User: I have a polysaccharide deacetylase from Helicobacter, possibly just one domain, and an 86-residue minibinder. How does the starting design sit on it?

Target: MFFGNIGEIDLENPSSYQKIFLTFDIDWASDEVLEYCIDIIEKANVKATWFVTHETPLLERLRANPNFELGIHPNFNPLLEGDFTYGKNYKEVLKHFLNIVPEAKSMRSHCLGISSRILQEAKNLGITHESNICIPAMAAGGGGYFEALY

Starting design: GEEDPVVVPHDRIYVVFIFLGDDDDERIHIKMTVFVDRDAADALQDIFRAFRDDDRYELVKETPRYFDDDDDDDFRVYELVLRRRR

This is the structural model for those sequences.
Amino acid sequence: MFFGNIGEIDLENPSSYQKIFLTFDIDWASDEVLEYCIDIIEKANVKATWFVTHETPLLERLRANPNFELGIHPNFNPLLEGDFTYGKNYKEVLKHFLNIVPEAKSMRSHCLGISSRILQEAKNLGITHESNICIPAMAAGGGGYFEALY
Amino acid sequence: GEEDPVVVPHDRIYVVFIFLGDDDDERIHIKMTVFVDRDAADALQDIFRAFRDDDRYELVKETPRYFDDDDDDDFRVYELVLRRRR
């Protein structure tokens, strides 16, 4: 199988990560946008990991597909500005998102900056995988391009 | 056990990042790193074609990006932006 889910990665077992990991940051997108993505990936019949930001009826559709992993997509950035929309501290923010997806084992923080304290809180709450790297060279491009997909 | 979470090493593992929503919440950003493996590239091409060929969305930006490293593997960063047709 060429595709895998983030929560399956075992760094001691190369076959667990010699795959392609399709990952989606839902980012509070409308149900119309989310449904479009689900339609495409369901038809492709491949594994994918969906990092969830909010309640939507479409979560039940995602849960019903055995190819799909649901993770959490916590947004810690409001805390930097004293905005407690998702909680008053890192633990409460993690719990907010885990209340939406209590089965999640994987996480990716929205926009950035994981700290050892955040990772320790996530571990204590049952998170086993973190895919939280926006490496500037990888995300911004280092100078190059893909040919047209053919 | 109480082992630390696995921090996925993006310099060794193919992770395709697809970001839903932007300032109008109707855009999809696809960014990826790609190993040069013919079968993996073909599977990804089929998926990207499905995103591009759906008549609900149109390609509004394509920014092929690439960076080389010193080993035999090519890493490529590829960005597509799709927008819902009005």
């Amino acid at each position: 199988m060429f595709f895998g889910n983030i929560g399956e990665i075992d760094l001691e077992n190369p076959s667990s990560y010699q795959k392609i990991f399709l990952t989606f940051d839902i980012d509070w997108a409308s149900d119309e946008v989310l449904e479009y993505c689900i339609d495409i990936i369901e038809k492709a019949n491949v594994k994918a990991t969906w990092f969830v930001t909010h309640e939507t009826p479409l979560l039940e559709r995602l849960r019903a597909n055995p190819n799909f992993e649901l993770g959490i997509h916590p947004n810690f950035n409001p805390l930097l500005e004293g905005d407690f929309t998702y909680g008053k501290n890192y633990k409460e923010v993690l719990k907010h998102f885990l209340n939406i997806v209590p089965e999640a084992k994987s996480m990716r923080s929205h926009c950035l900056g994981i700290s050892s304290r955040i990772l320790q809180e996530a571990k204590n709450l049952g998170i086993t995988h973190e895919s939280n790297i926006c490496i500037p060279a990888m995300a911004a491009g280092g100078g190059g391009y893909f040919e047209a997909l053919y | 056990g109480e082992e630390d979470p696995v921090v996925v090493p993006h310099d060794r593992i193919y992770v395709v990042f697809i970001f839903l929503g932007d300032d109008d919440d109707e855009r999809i950003h696809i960014k990826m790193t790609v190993f040069v493996d013919r079968d993996a590239a073909d599977a990804l091409q089929d998926i990207f074609r499905a995103f591009r060929d759906d008549d609900r969305y149109e390609l509004v930006k394509e920014t092929p990006r690439y960076f080389d490293d010193d080993d035999d593997d090519d890493f490529r960063v590829y960005e597509l932006v799709l927008r819902r047709r009005r």

Advisor: All structures and outcomes here are computed, and none has been measured. The binder's first strand pairs with the target strand running from F21 to D25, with backbone hydrogen bonds from V16, I18 and L20. The binder's L20 and F51 pack into a hydrophobic patch that includes target F24 and C37, while its I28, D54, R56 and Y57 gather around target Y36. Its N-terminal loop lies along target T128 to S131, with D4 forming a salt bridge to target K123. This design is our baseline until a variant beats it.

User: Binder D54 is a loop residue against target Y36, and Y78, in strand 4, has no steady target contact. If D54Y and Y78E were made, would binding suffer?

Advisor: Yes, predicted binding would suffer. Neither new residue holds onto the target, the pose shifts, and the salt bridge to target K123 goes. Losing the contact with Y36 may matter, but so might disturbing the binder's own sheet.

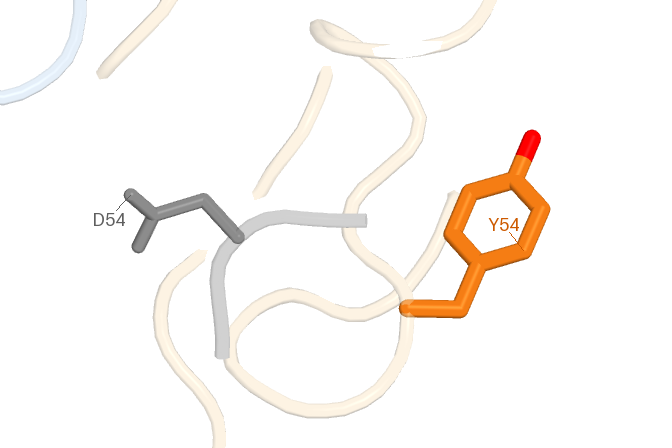
D54Y, with the old binder overlaid on the new pose and no target residue near enough to draw; close-ups show old side chains gray, new ones orange and target residues blue. Only one of the repeated predictions is pictured each time, with dashes for its possible hydrogen bonds; only those that persist from model to model count as bonds in the text.

User: Binder I13, in a loop, touches target I9, Y17 and F21. I18, in strand 1, hydrogen-bonds to target T23 and D25 and packs against F24. Do I13F and I18Q improve binding?

Advisor: No, they make predicted binding worse. F13 contacts target Y17 through K19 and F21. Q18 merely rests against target D25, without the backbone bonds or the F24 contact. Weaker strand pairing is a plausible cause, though the substitutions aren't tested separately.

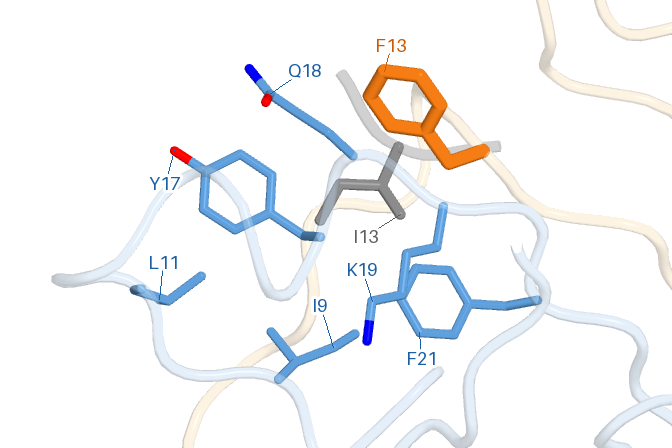
I13F beside target I9, L11, Y17, Q18, K19 and F21.

User: Quick q: do P5D and Q45L make it bind better? Binder P5 lies on target L119, K123 and T128, while Q45, in helix 1, has no stable contact.

Advisor: No, modelled binding stays about the same. Neither new residue engages the target, and the N-terminal loop loses its salt bridge and some of V6's contacts. That suggests the tip of this loop contributes little.

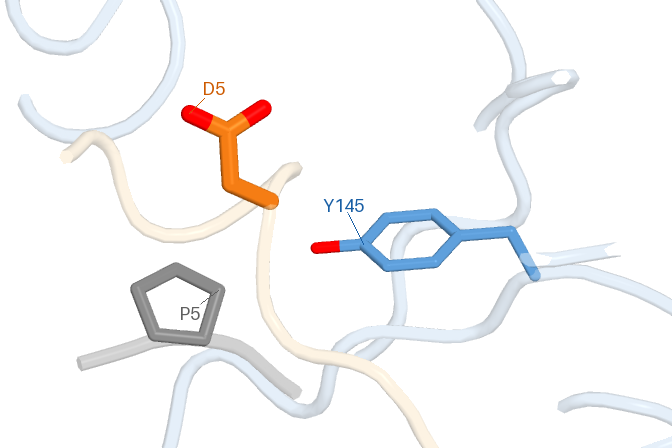
P5D near target Y145, with the old binder overlaid on the new pose.

User: Binder F67 sits in a loop with no lasting target contact. Does F67L bring stronger binding than the baseline?

Advisor: No, predicted binding about matches the baseline. L67 stays off the target too, although binder V15 loses touch with target T23. This position seems to tolerate a smaller hydrophobic side chain.

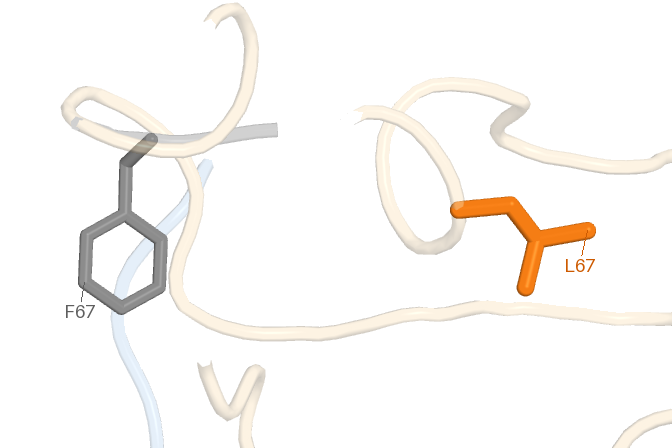
F67L in an overlay of the old binder on the new pose, with no target residue in range.

User: Binder I28, in strand 2, packs against target V33 and Y36, whereas Y78 has no steady partner. Are I28F and Y78F likely to be harmful?

Advisor: Yes, they are predicted to hurt. F28 keeps target V33 but loses Y36, and F78 makes no contact. A rigid ring may fit against this helix less well than isoleucine. However, both variants altering Y78 fare worse, so that position could also be responsible.

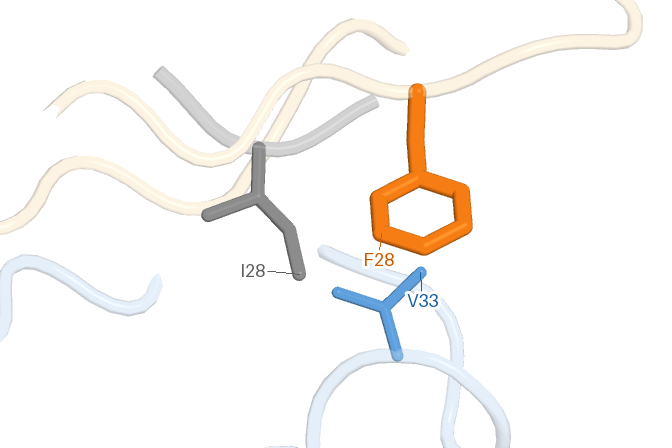
I28F next to target V33, with the old binder overlaid on the new pose.

User: Binder loop residues R65 and Y66 don't consistently touch the target. If R65S and Y66I were made, would binding suffer?

Advisor: No, it is expected to hold steady. Neither replacement engages the target. As the pose shifts, binder Y14 gains a backbone bond to target K19 while contacts with K123 disappear, perhaps an even trade.

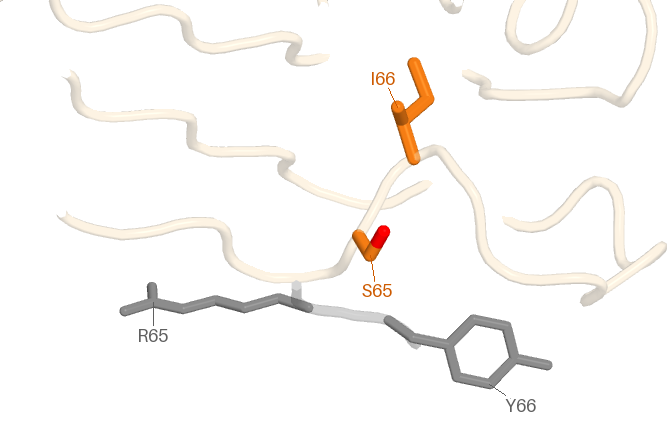
R65S and Y66I, with the old binder overlaid on the new pose and no target residue nearby.

User: Does D11E improve binding? Binder D11 is another loop residue without a steady contact.

Advisor: No, it's roughly neutral in the prediction. E11 keeps the negative charge and finds no stable partner either, so the extra length seems to offer little.

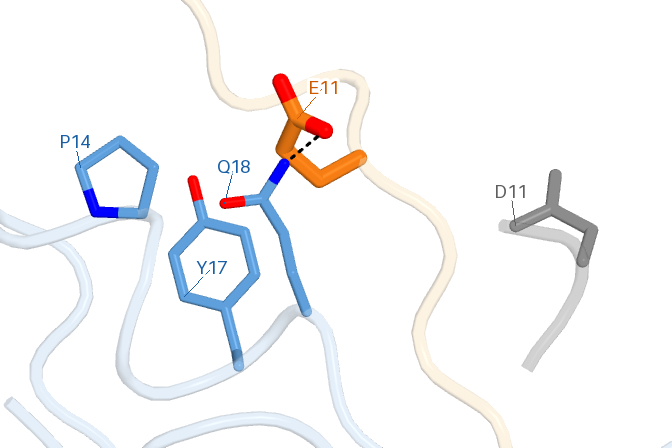
D11E near target P14, Y17 and Q18, with the old binder overlaid on the new pose.

User: Quick q: does F48H make it bind better? Binder F48 is in helix 1 and has no stable target contact.

Advisor: No, it is predicted to bind far worse. H48 has no such contact either, and the pose moves. Direct contacts don't explain the drop. Phenylalanine may support the binder's hydrophobic core in a way the more polar histidine cannot.

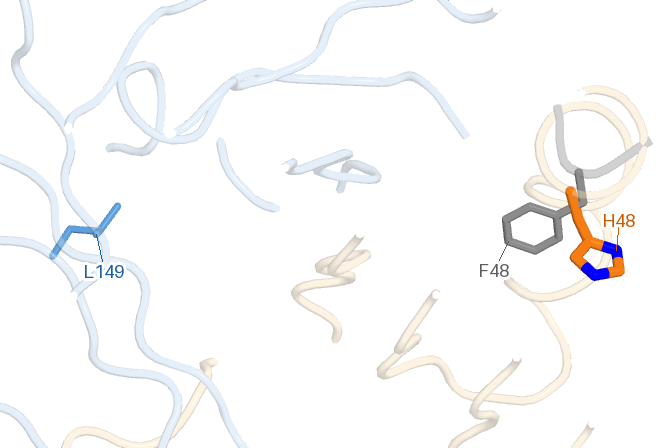
F48H with target L149.

User: Binder D22, in strand 1, has no steady hold on the target. Does D22M bring stronger binding than the baseline?

Advisor: Yes, stronger binding is predicted, and D22M becomes the baseline. M22 just brushes target D27, W28 and A29. In the shifted pose, binder Y14 gains contacts with target M1 and K19, while those with K123 go. A flexible, uncharged side chain may suit this spot better than an acid near target D27.

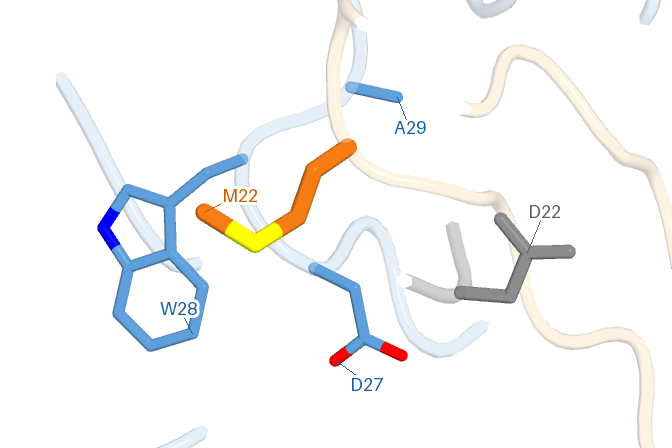
D22M beside target D27, W28 and A29, with the old binder overlaid on the new pose.

User: In this baseline, binder D11 touches target Y17 and hydrogen-bonds to Q18, while I13 packs on target Y17 and F21. Are D11M and I13V likely to be harmful?

Advisor: Yes, the prediction is weaker binding. M11 keeps target Y17 but loses the hydrogen bond. V13 keeps both partners and adds target F146. The missing bond or valine's smaller bulk could be responsible.

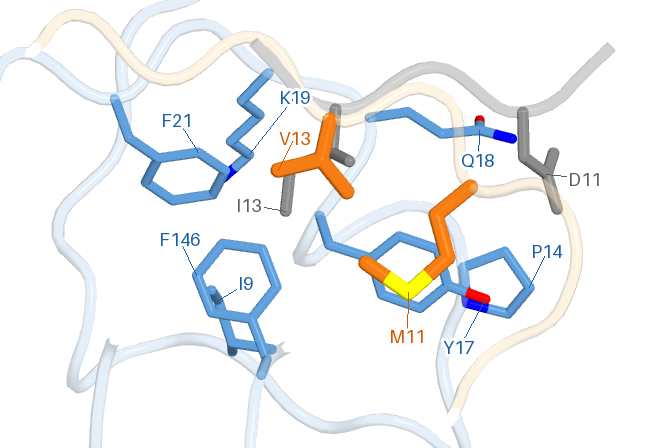
I13V and D11M among target I9, P14, Y17, Q18, K19, F21 and F146.

User: Binder R27, in strand 2, makes no lasting target contact. If R27H were made, would binding suffer?

Advisor: Yes, modelled binding would suffer badly. H27 also stays off the target, yet the pose changes and binder Y14 loses target M1 and K19. The cause is unclear, though arginine may help stabilize this very acidic binder.

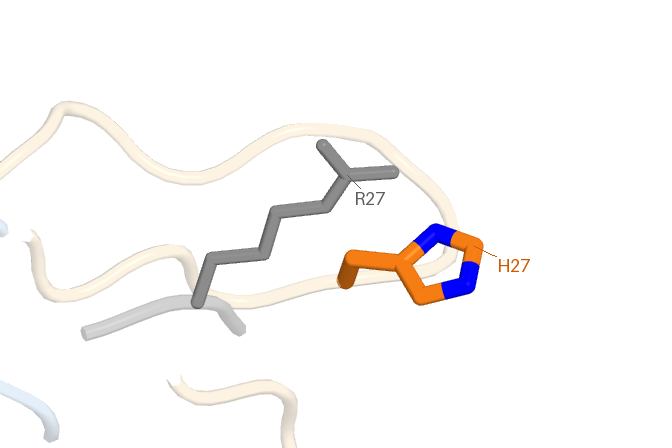
R27H in an overlay of the old binder on the new pose, with no target residue close by.

User: Binder F19, in strand 1, rests on target D25, and A43, in helix 1, on target F3. Do F19Y and A43F improve binding?

Advisor: No, computed binding gets worse. Y19 still rests on target D25, and F43 touches target M1 as well as F3. However, binder L44 loses target F3 and binder I47 loses target A44. The bulky ring at 43 may displace the helix, although its effect isn't isolated.

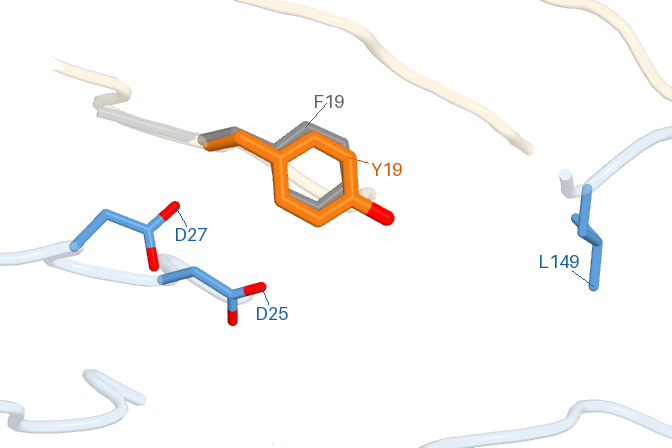
F19Y with target D25, D27 and L149.

User: Quick q: do I18R and E26L make it bind better? Binder I18 pairs with target T23 and D25 and touches F24, while E26, in strand 2, touches target V33.

Advisor: No, predicted binding is far worse. R18 forms a salt bridge with target D25 but gives up the backbone bonds and the F24 contact, and L26 lets go of target V33. Like the I18Q variant, this suggests that polar side chains at 18 disrupt the pairing, though both come with a second substitution.

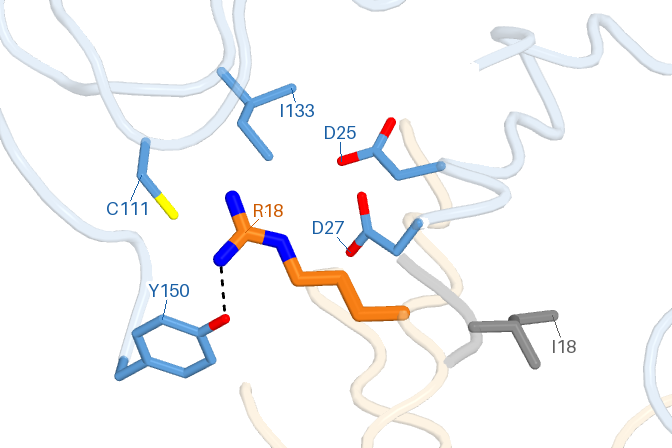
I18R near target D25, D27, C111, I133 and Y150, with the old binder overlaid on the new pose.

User: Binder K31, in strand 2, has no steady target partner. Does K31F bring stronger binding than the baseline?

Advisor: No, binding is expected to weaken. F31 finds no partner either. The pose shifts, costing binder Y14 its bond to target K19 and binder A50 its contact with target I40. Any effect is probably indirect.

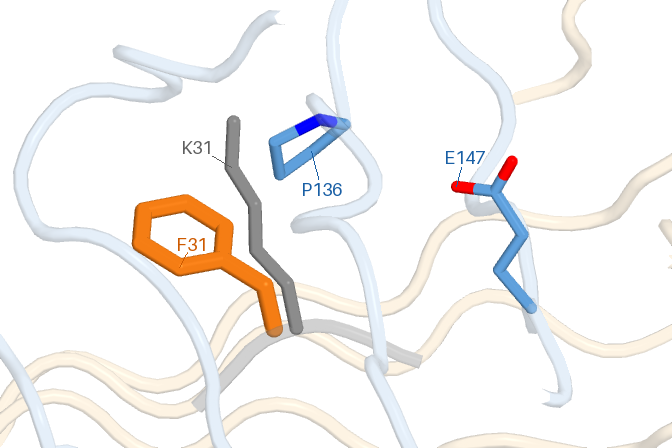
K31F near target P136 and E147.

User: In binder strand 1, V16 hydrogen-bonds to target F21 and T23 and packs on L22, and F17 lies against target R108. Are V16L and F17I likely to be harmful?

Advisor: Yes, likely very harmful, going by the prediction. Both replacements keep the same partners, so those contacts don't explain it. Valine favors strands more than leucine does, and an aromatic ring can stack against arginine, so either loss might count.

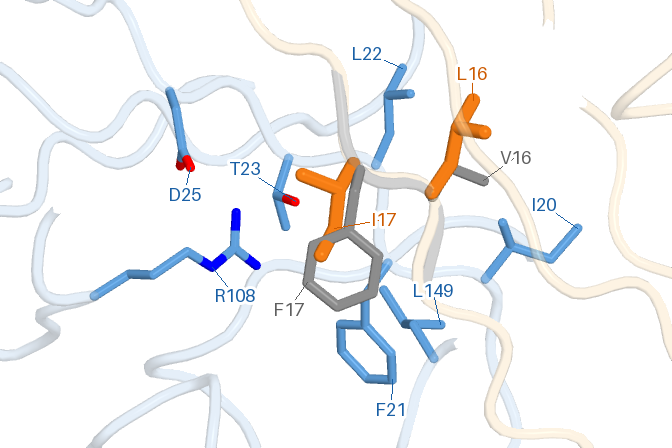
V16L and F17I with target I20, F21, L22, T23, D25, R108 and L149.

User: Binder M22 grazes target D27, W28 and A29, and loop residue D37 grazes target M1. If M22L and D37A were made, would binding suffer?

Advisor: Yes, it is predicted to suffer greatly. L22 lightly touches target S30 and V33 instead, and A37 has no contact. Either position 22 needs more than an uncharged side chain, perhaps methionine's reach, or D37 matters to the binder's loop.

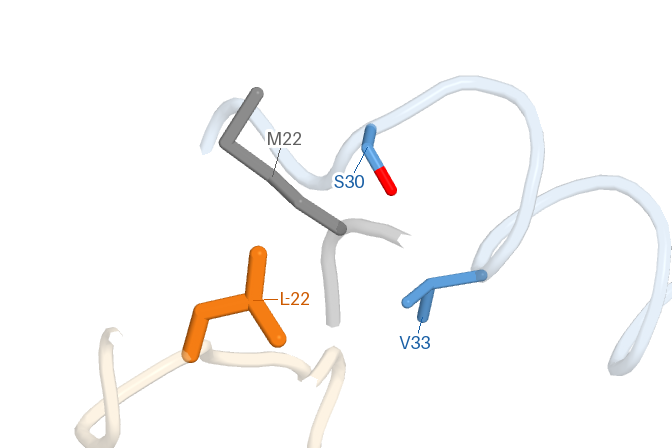
M22L beside target S30 and V33, with the old binder overlaid on the new pose.

User: Binder loop residue Y14 touches target M1 and I20 and makes backbone bonds with K19 and F21. Binder F19 rests on target D25. Do Y14N and F19E improve binding?

Advisor: Yes, predicted binding improves, and both join D22M in the baseline. N14 keeps target I20 and the bond to F21. E19 sits close to target D25 and D27, where like charges should repel, so the local contacts don't explain the gain. The N-terminal loop regains target K123 and T128, but earlier variants lose those without penalty. Neither substitution can be credited alone.

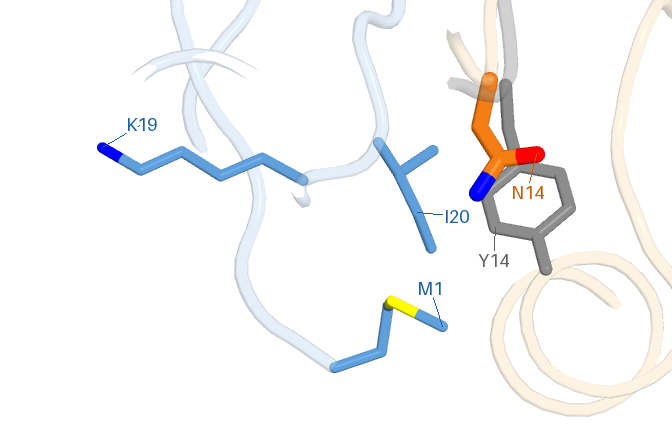
Y14N with target M1, K19 and I20.

User: Binder G21, in strand 1, just skims target V33, and T63, in strand 3, has no stable contact. Quick q: do G21K and T63I make it bind better?

Advisor: No, it binds worse in the prediction. Neither new residue engages the target, and binder L20 loses its backbone bond to target D25 and its packing on I26 and V33. Glycine may permit a backbone shape that seats L20, though T63I could contribute.

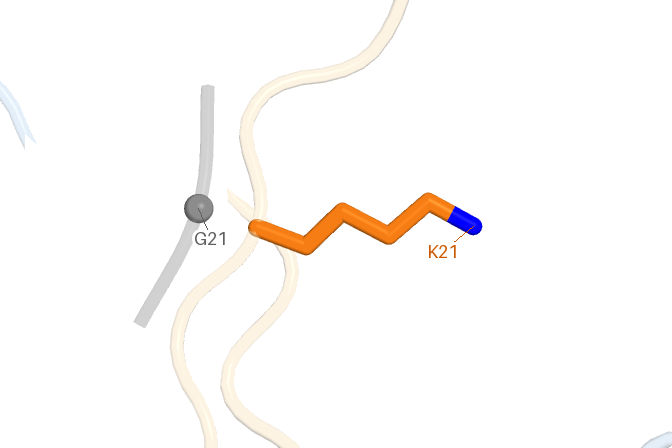
G21K, with no target residue near enough to draw.

User: Which design is best overall?

Advisor: The one carrying D22M, Y14N and F19E. It is predicted to bind far better than the start, and its modelled interface is confident.

Final design: GEEDPVVVPHDRINVVFIELGMDDDERIHIKMTVFVDRDAADALQDIFRAFRDDDRYELVKETPRYFDDDDDDDFRVYELVLRRRR

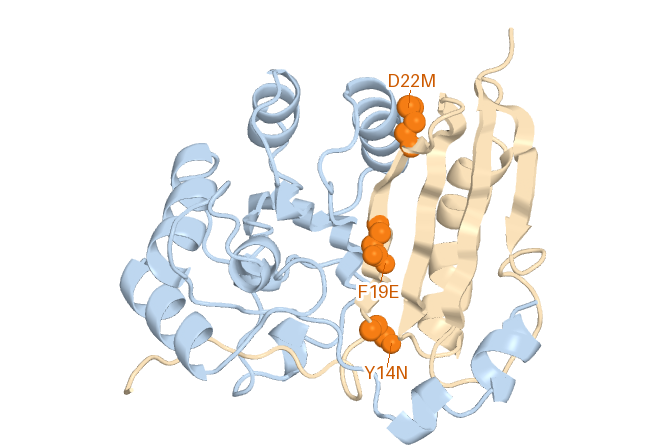
The final complex, with the target pale blue, the binder pale orange and side chains that differ from the start as orange spheres.

User: So what does this target want from a binder?

Advisor: The predictions favor a strand that pairs with target F21 to D25, with branched hydrophobic V16 and I18, aromatic F17 against target R108, and L20 reaching target V33, L34 and C37. Just beyond it, they favor glycine at binder position 21 and methionine at 22, the only improvement isolated by a single substitution. N14 and E19 are favored as a pair.

The best model also covers the target's helical patch with binder F51, surrounds target Y36 with binder I28, D54 and Y57, and places binder R56 and R84 against target D39 and E32. Hydrophobic V6, V8 and I13 hold the binder's N-terminal loop down, while its tip appears more forgiving.

The predictions discourage polar side chains at binder position 18 and larger rings at 28, 43 and 54, although that evidence comes from paired substitutions. They also favor keeping binder F48, R27 and K31: none steadily touches the target, yet each substitution tried there lowers predicted binding.